The target is N-carbamoylsarcosine amidase from Pseudomonadota.

Target sequence: MSDLSIYDRQEFGKPLGFGRKTALLVIDFQLGFTREDAFGGFNINDAIASTAELLVHARAAGLPIAHACFIAPDAVGGIGPFGEKIPNLLKLAADAPDTAFAPAVTPLKGEYIVRKQHASAFFGTSLSSWLRANGVDTLLVTGCTTSGCVRASVIDASAHGLRPIIVEECVGDRAEEPHRANLFDMRQKYADVMSLEAVIGQIGLAKAA

Starting minibinder sequence: MKDVTKMTDDEFYAYQRELQEEVEDPRGFFLEVREVAMKNAPQRIKYVANKAEDMPEDLQFAAARAVLLGMHKYR

The predicted pose of the binder on its target:
């Protein structure tokens, strides 16, 4: 509350809204993020369930859908300082069981798969060009972790001139405080944050039109 | 279908993998899952099941897995 008042006075947090063409990005809902003994925790599994729901509506509306997944390279040197900071990430090799997508959010035929070696789904990938090829100006963002790959990807989406919309129930983190702090900060600076119900309503109206 | 409301998380994810590999009748399975959801699931999950009713078979099967996950998580 007190933090919100200083942001209001400085005119942060103005809404973006939807543009003309919306896509859905699902970030790193891999098996390793479903368990606390690996990469998971707090609300990640709830976010997977909510995203599985959203995917039904996005597919019904015909939205372009991309799924990002982290895959550690098998090359010597790994992923540099990122892997030094988080050595456990190197366990997410291409053939590791924990690298596989969680079943309820498994990509379907025709959906784009973004394989990344860093936090942002845009860094070093073809995601921005694929979105442009589909005429996308609005990006629904789901996935994990809120403070990590979600945040990095939201910042990059904003920098690419997209309108990022975080679906609140569809993002999760292993710890509550990082989740809340980063969601608050992203709402002020980079993205709209919308409820799952509001997003479902919005993409259903676009289909009807 | 199995009663997902009584499973541990590990049992549930194993069941989801089994479904991806072994379901002979994806549409029939979806209809069974929908019938159970209409009796037992929260309203938001019922809405998901209803939304998928007229979708192609592969989307119906994906929706069935989403409905089961919702029933498991929001039980």
């Amino acid at each position: 509350m007190s933090d919100l008042s200083i942001y209001d006075r400085q005119e942060f947090g103005k809404p973006l809204g939807f543009g003309r063409k919306t896509a859905l990005l699902v970030i790193d809902f891999q098996l390793g993020f479903t368990r606390e003994d690996a990469f998971g925790g707090f609300n990640i599994n709830d976010a997977i369930a909510s995203t599985a729901e959203l995917l039904v509506h996005a597919r019904a509306a015909g939205l372009p859908i991309a799924h990002a997944c982290f895959i550690a390279p098998d090359a010597v040197g790994g992923i540099g300082p990122f892997g030094e900071k988080i050595p456990n990430l190197l366990k997410l090799a291409a053939d590791a069981p924990d690298t596989a997508f969680a079943p309820a959010v498994t990509p379907l035929k025709g959906e784009y798969i973004v394989r990344k070696q860093h936090a942002s789904a845009f860094f070093g990938t073809s995601l921005s060009s694929w979105l442009r090829a589909n005429g996308v100006d609005t990006l629904l963002v789901t996935g994990c972790t809120t403070s990590g790959c979600v945040r990095a990807s939201v910042i990059d989406a904003s920098a690419h001139g997209l309108r990022p919309i975080i679906v609140e129930e569809c993002v999760g983190d292993r710890a509550e405080e990082p989740h809340r702090a980063n969601l608050f900060d992203m709402r002020q600076k980079y993205a709209d944050v919308m409820s799952l119900e509001a997003v479902i309503g919005q993409i259903g109206l676009a289909k009807a039109a | 279908m199995k009663d997902v409301t009584k499973m541990t998380d590990d049992e549930f994810y194993a069941y989801q993998r089994e479904l991806q590999e072994e379901v002979e009748d994806p549409r029939g399975f979806f209809l069974e899952v929908r019938e159970v959801a209409m009796k037992n699931a929260p309203q938001r999950i019922k809405y998901v099941a209803n939304k998928a009713e007229d979708m192609p078979e592969d989307l119906q099967f994906a929706a069935a897995r989403a409905v089961l996950l919702g029933m498991h998580k929001y039980r």

Every structure described here is predicted, and every judgment of binding is computed from those structures rather than measured.

Step 1 makes the mutation K51N in helix 3 of the binder, and the result is a large predicted loss. In the parent sequence, meaning the best design so far, K51 rests against the target's H57. With asparagine there, the binder has no reliable placement on the target. Asparagine may lack the nonpolar surface that the lysine stem offers to the histidine ring, though without a trustworthy structure this is only an inference. K51 stays.

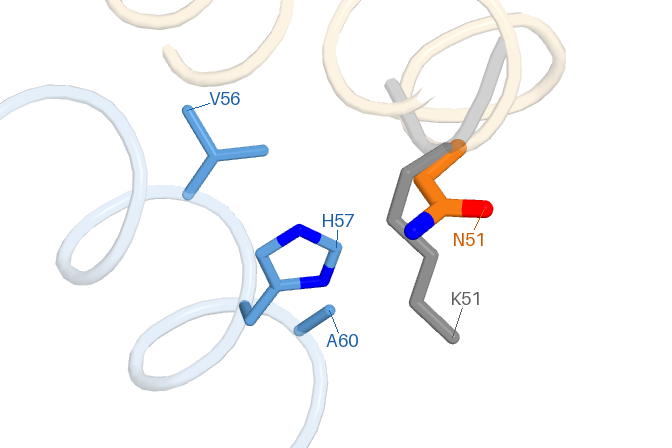
K51N overlaid on the parent's pose, with the old side chain in gray, the new one in orange, and target residues V56, H57 and A60 in blue. Only one of the repeated predictions is pictured each time, with dashes for its possible hydrogen bonds; only those that persist from model to model count as bonds in the text.

Step 2, A62V in helix 4, gives a much poorer predicted binder. The methyl group of the binder's A62 touches L108 in a target loop, whereas the valine variant cannot be docked with confidence. Valine branches at its beta carbon, right beside the backbone, which may crowd this contact or sit badly in the helix. The mutation is dropped.

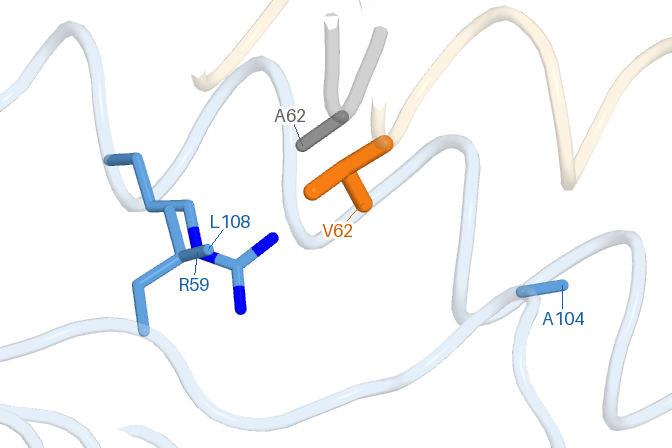
A62V with target residues R59, A104 and L108.

Step 3 tries K73F near the end of helix 4 and is predicted to destabilize the complex severely. The binder's K73 lies against the target's A49, and no dependable bound arrangement emerges once it is replaced. Lysine combines a flexible hydrocarbon stem with a charged tip, and a rigid aromatic ring may be a poor substitute beside polar target residues such as N45 and D46. The parent sequence is unchanged.

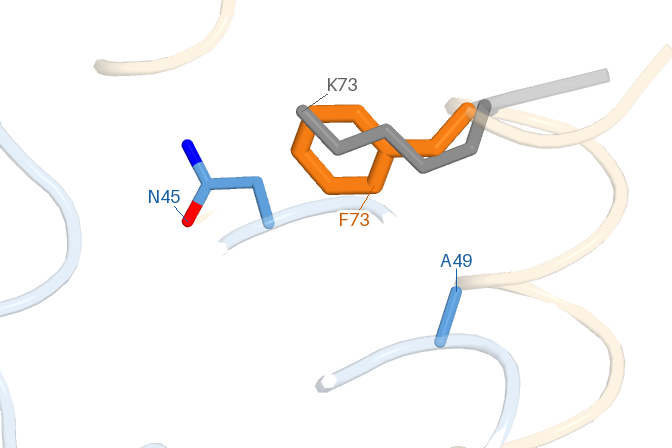
K73F superimposed on the parent's pose, beside target residues N45 and A49.

In step 4, A62S is predicted to be harmful, though less so than valine. The parent's alanine meets the target's L108, but the position of the serine variant is uncertain. Serine is nearly as small as alanine, so small size alone is not enough. Its weaker preference for helices, or a hydroxyl left without a partner beside leucine, could account for the loss. Alanine is kept.

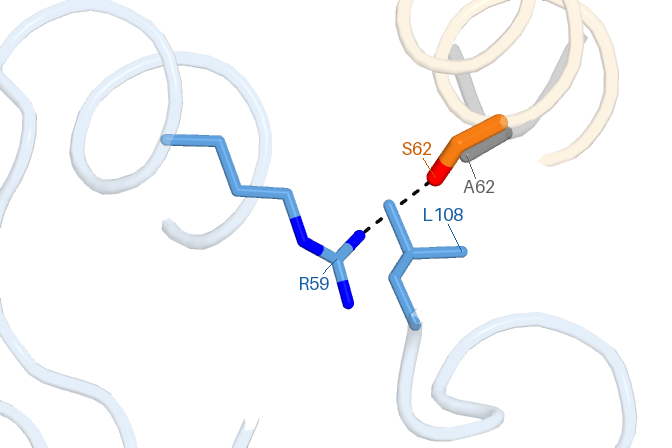
A62S with target residues R59 and L108.

Step 5, A62K, brings a large predicted loss. The alanine contact with the target's L108 again gives way to a complex too uncertain to interpret. The target's R59 and K109 are nearby, so repulsion of the added positive charge is one plausible cause. The starting design remains the parent sequence.

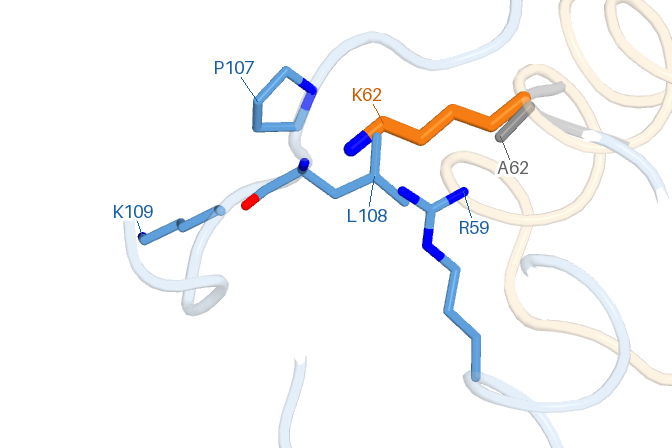
A62K placed on the parent's pose, among target residues R59, P107, L108 and K109.

Step 6 introduces K51T and yields a better predicted binder. Threonine sits against the target's H57 just as lysine does, so the contacts alone do not explain the gain. The comparison with step 1 is still useful: both replacements shorten the side chain and remove its charge, yet their outcomes are opposite. Threonine has a methyl group that asparagine lacks, which may suit the surface around the target's V56 and H57. K51T joins the parent sequence.

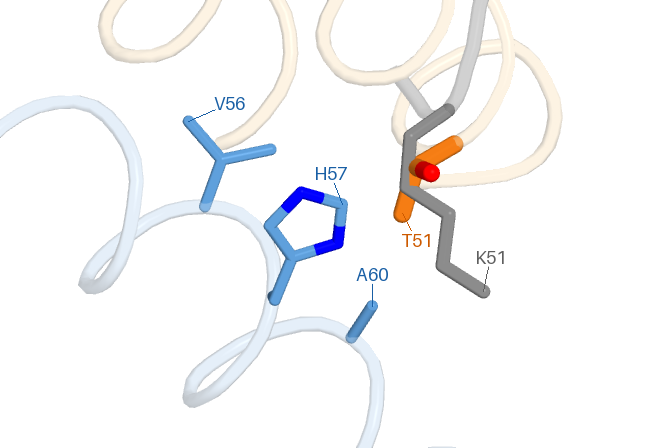
K51T with target residues V56, H57 and A60.

Step 7 adds A62T to this new parent and is predicted to be very harmful. Where alanine touches the target's L108, threonine leaves the binder without a well-defined binding mode. Threonine and valine have similar shapes but differ in polarity, so their shared result points toward beta branching as the difficulty. A residue that helps at one position can hurt at another, and A62T is discarded.

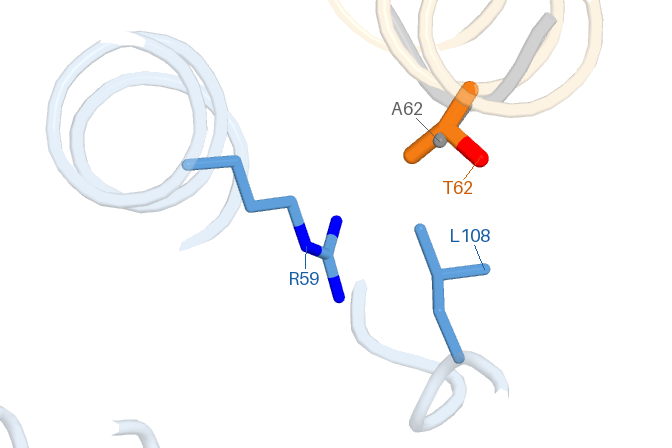
A62T with target residues R59 and L108.

Step 8 moves one residue along helix 4 to A63M, producing a far poorer predicted binder. The binder's A63 contacts the target's V56, and the methionine variant has no credible docked structure. The binder's V48 and M55 also gather around that valine, so there may be little room for a long side chain, even a hydrophobic one. A63 is retained.

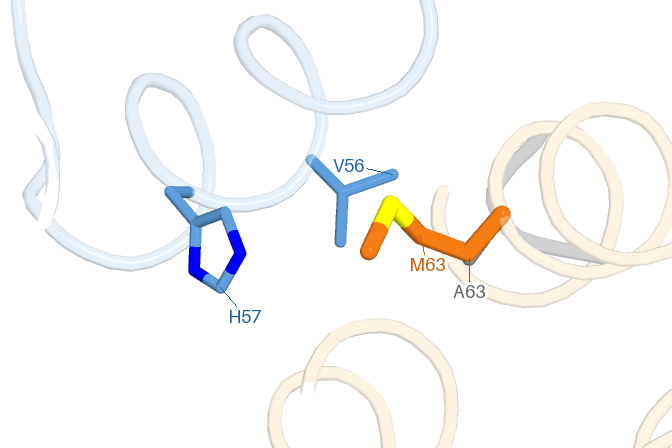
A63M overlaid on the parent's pose, next to target residues V56 and H57.

In step 9, R44Y in helix 3 is predicted to destabilize the complex greatly. The binder's R44 lies along the target's E53 and forms a salt bridge with it, a close pairing of opposite charges. Neutral tyrosine cannot reproduce that pairing. Its loss is the likely explanation, although the variant's placement is too doubtful to show what the ring does instead. The parent keeps R44.

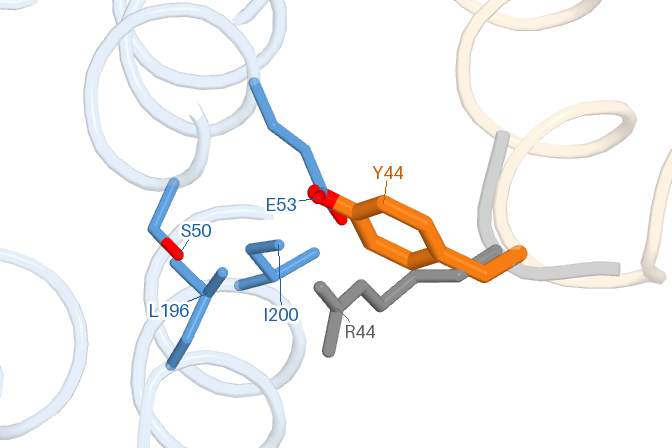
R44Y superimposed on the parent's pose, with target residues S50, E53, L196 and I200.

Step 10, L69A in helix 4, produces a large predicted gain. Both leucine and alanine touch the target's A49, and the differences appear elsewhere. In the binder's helix 1, D9 gains a hydrogen bond to the target's N45, while Y13 gains contact with the target's T34 and N45. Meanwhile, the binder's M55 loses contact with the target's R59, and the binder's K73 loses a salt bridge to the target's D46.

Changes this widespread suggest that the smaller side chain lets the binder settle differently, bringing helix 1 against the target. Removing bulk can therefore improve a modelled interface even when the mutated residue gains no partner. L69A is carried forward, making the parent sequence K51T/L69A.

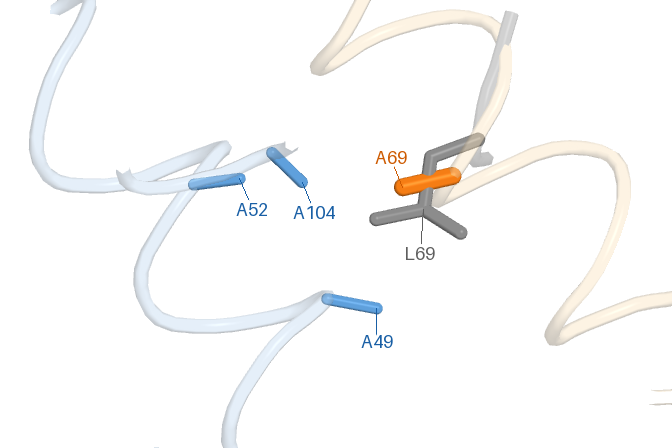
L69A with target residues A49, A52 and A104.

Step 11 tests A62Q, which is predicted to be harmless but offers no clear advantage. Glutamine preserves the contact with the target's L108 and adds hydrogen bonds to the backbone of target residues P103 and A104. The binder's R65 also comes to rest on P103, but the binder's Q20 loses both its contact with that proline and its hydrogen bond to the target's T106. These gains and losses may cancel.

Position 62 can thus accept a larger residue, perhaps because glutamine is uncharged, comfortable in a helix and able to satisfy its polar tip. The earlier substitutions here were made without L69A, however, so the comparison is imperfect. The parent keeps alanine.

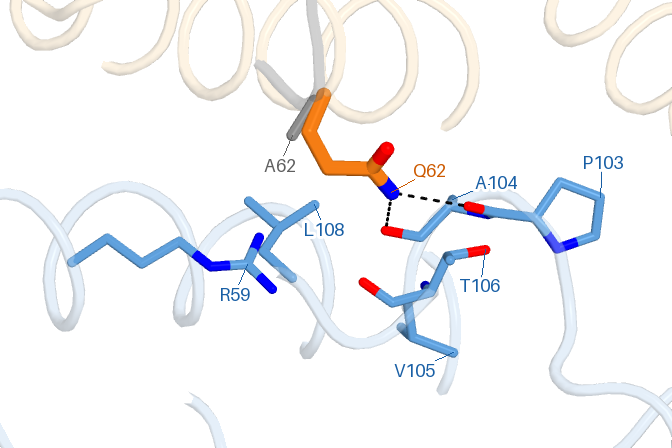
A62Q with target residues R59, P103, A104, V105, T106 and L108.

With R65L in helix 4, step 12 gives a much better predicted binder. The binder's R65 donates a hydrogen bond to the backbone of the target's P103, whereas leucine nestles against both P103 and A104. Those target side chains are nonpolar, and covering them with leucine is probably worth more than a hydrogen bond from a charged group that must shed water to make it. The parent sequence becomes K51T/R65L/L69A.

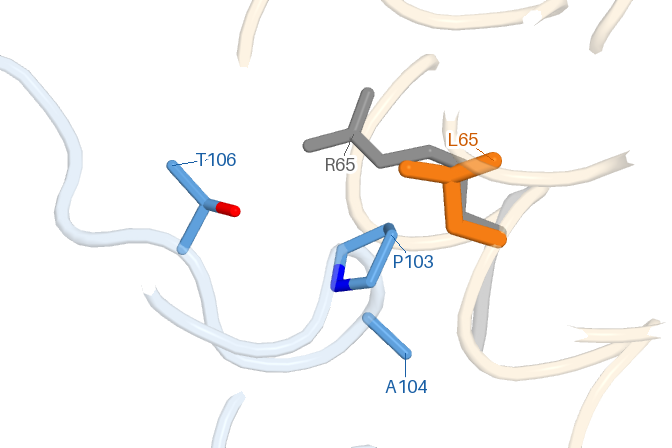
R65L with target residues P103, A104 and T106.

Step 13, R17L in helix 1, leaves predicted binding about the same. Arginine contacts the target's L31 and P103, and leucine touches the same pair. This suggests that the hydrocarbon part of arginine already does the job and that its charge matters little here. The same exchange has different effects at binder positions 17 and 65, so each must be read in its own surroundings. R17 stays.

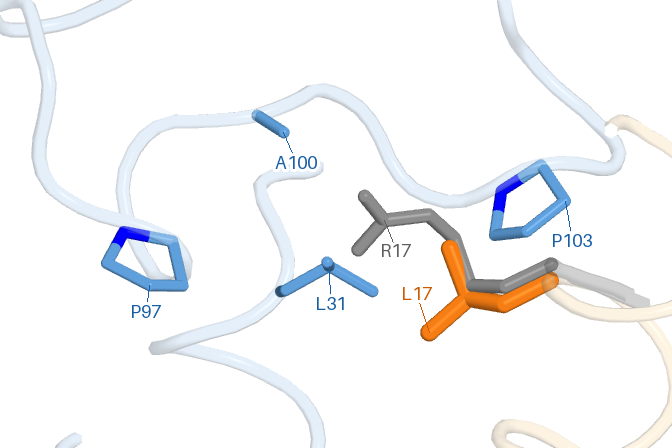
R17L with target residues L31, P97, A100 and P103.

Step 14 tries R17I, with neither a predicted gain nor a loss. Isoleucine keeps the contact with the target's L31 but no longer reaches P103. That contact appears dispensable, possibly because the binder's Q16, Q20 and L65 also cover the proline. The mutation is not adopted.

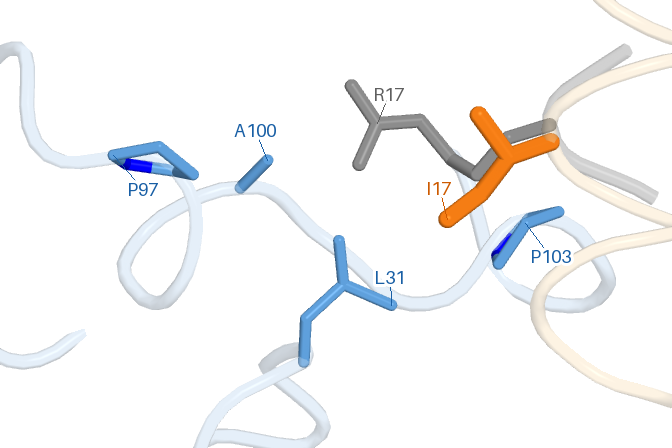
R17I with target residues L31, P97, A100 and P103.

In step 15, Q16T in helix 1 is predicted to be harmless, with no real improvement. Glutamine and threonine both lean on the target's P103, so this contact seems to need neither the full length of glutamine nor its amide group. The parent sequence retains Q16.

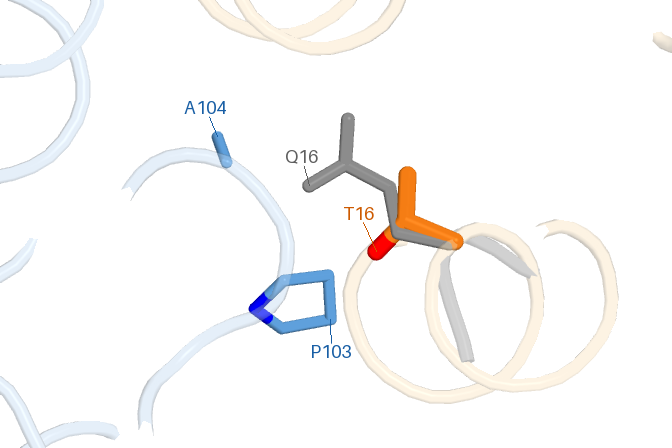
Q16T with target residues P103 and A104.

Step 16 makes I45V in helix 3, and the predicted stability of the complex is essentially unchanged. The binder's I45 only grazes the target's E53, and the shorter valine has no consistent contact with the target. Giving up so marginal an interaction apparently costs little. I45 remains in place.

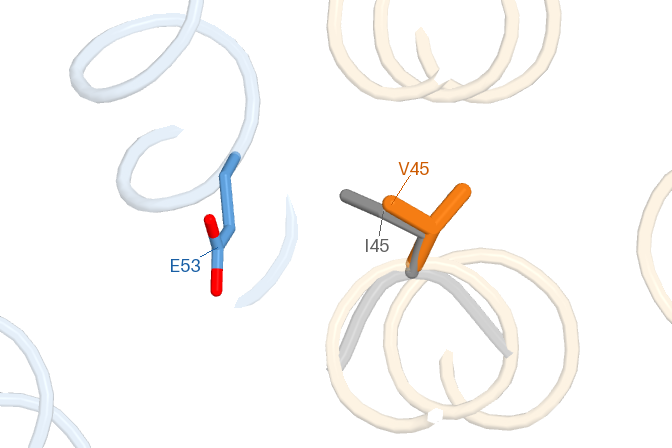
I45V with target residue E53.

Step 17, Q16I, results in a predicted loss. Isoleucine still touches the target's P103, as glutamine does, but the binder's L65 loses its contact with the target's A104. Beta branching alone cannot be the cause, since threonine is tolerated here. The bulkier branch of isoleucine may instead disturb how helices 1 and 4 share this target loop. The mutation is set aside.

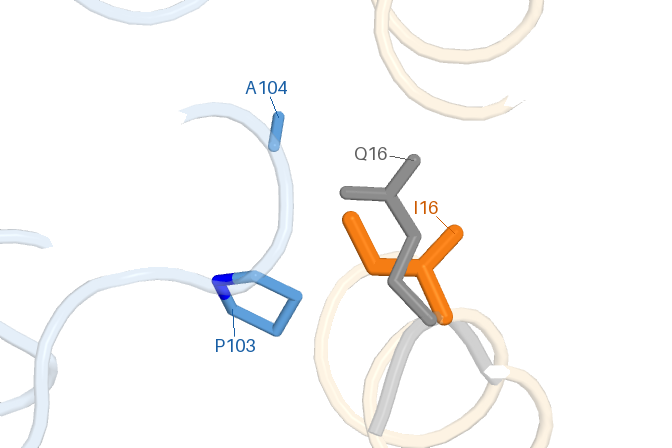
Q16I with target residues P103 and A104.

The best design of the series is K51T/R65L/L69A, a far better predicted binder than the starting sequence, and its interface is modelled with confidence.

Final sequence: MKDVTKMTDDEFYAYQRELQEEVEDPRGFFLEVREVAMKNAPQRIKYVANTAEDMPEDLQFAAALAVLAGMHKYR

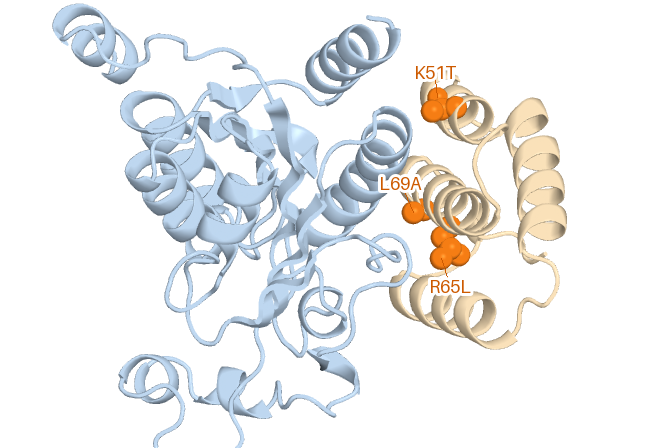
The whole final complex, with the target in pale blue, the binder in pale orange, and the side chains changed by K51T/R65L/L69A as orange spheres.

Against this target, the predictions favor a binder that covers both the helix running through A49, E53, V56 and H57 and the loop from P103 to L108. On the binder's helix 3, they favor a positive charge at position 44 to pair with the target's E53, with the binder's Y47, V48 and T51 supplying close packing along the target helix. At position 51, threonine is preferred to lysine, and asparagine is best avoided. The binder's M55 and L59 extend the contact surface toward the target's A60 and L108.

On helix 4, the favored design presents alanines at positions 63, 66 and 69 to the target's V56, A52 and A49, respectively. Small size is supported by substitutions at 63 and 69, while 66 is untested. Binder position 65 does better with hydrophobic leucine than with arginine against the target's P103 and A104. Position 62 suits alanine and tolerates glutamine in the one background tried, but the predictions argue against valine, threonine, serine and lysine there. They also disfavor trading the binder's R44 for tyrosine or its K73 for phenylalanine.

Helix 1 completes the modelled interface, with the binder's D9 and Y13 hydrogen bonding to the target's N45, and the binder's Q20 to the target's T106. There is some freedom at binder position 17, which accepts arginine, leucine or isoleucine, and at position 45 on helix 3, which accepts isoleucine or valine. At position 16, the predictions favor glutamine or threonine over isoleucine, which appears to loosen the fit of the binder's L65 against the target loop.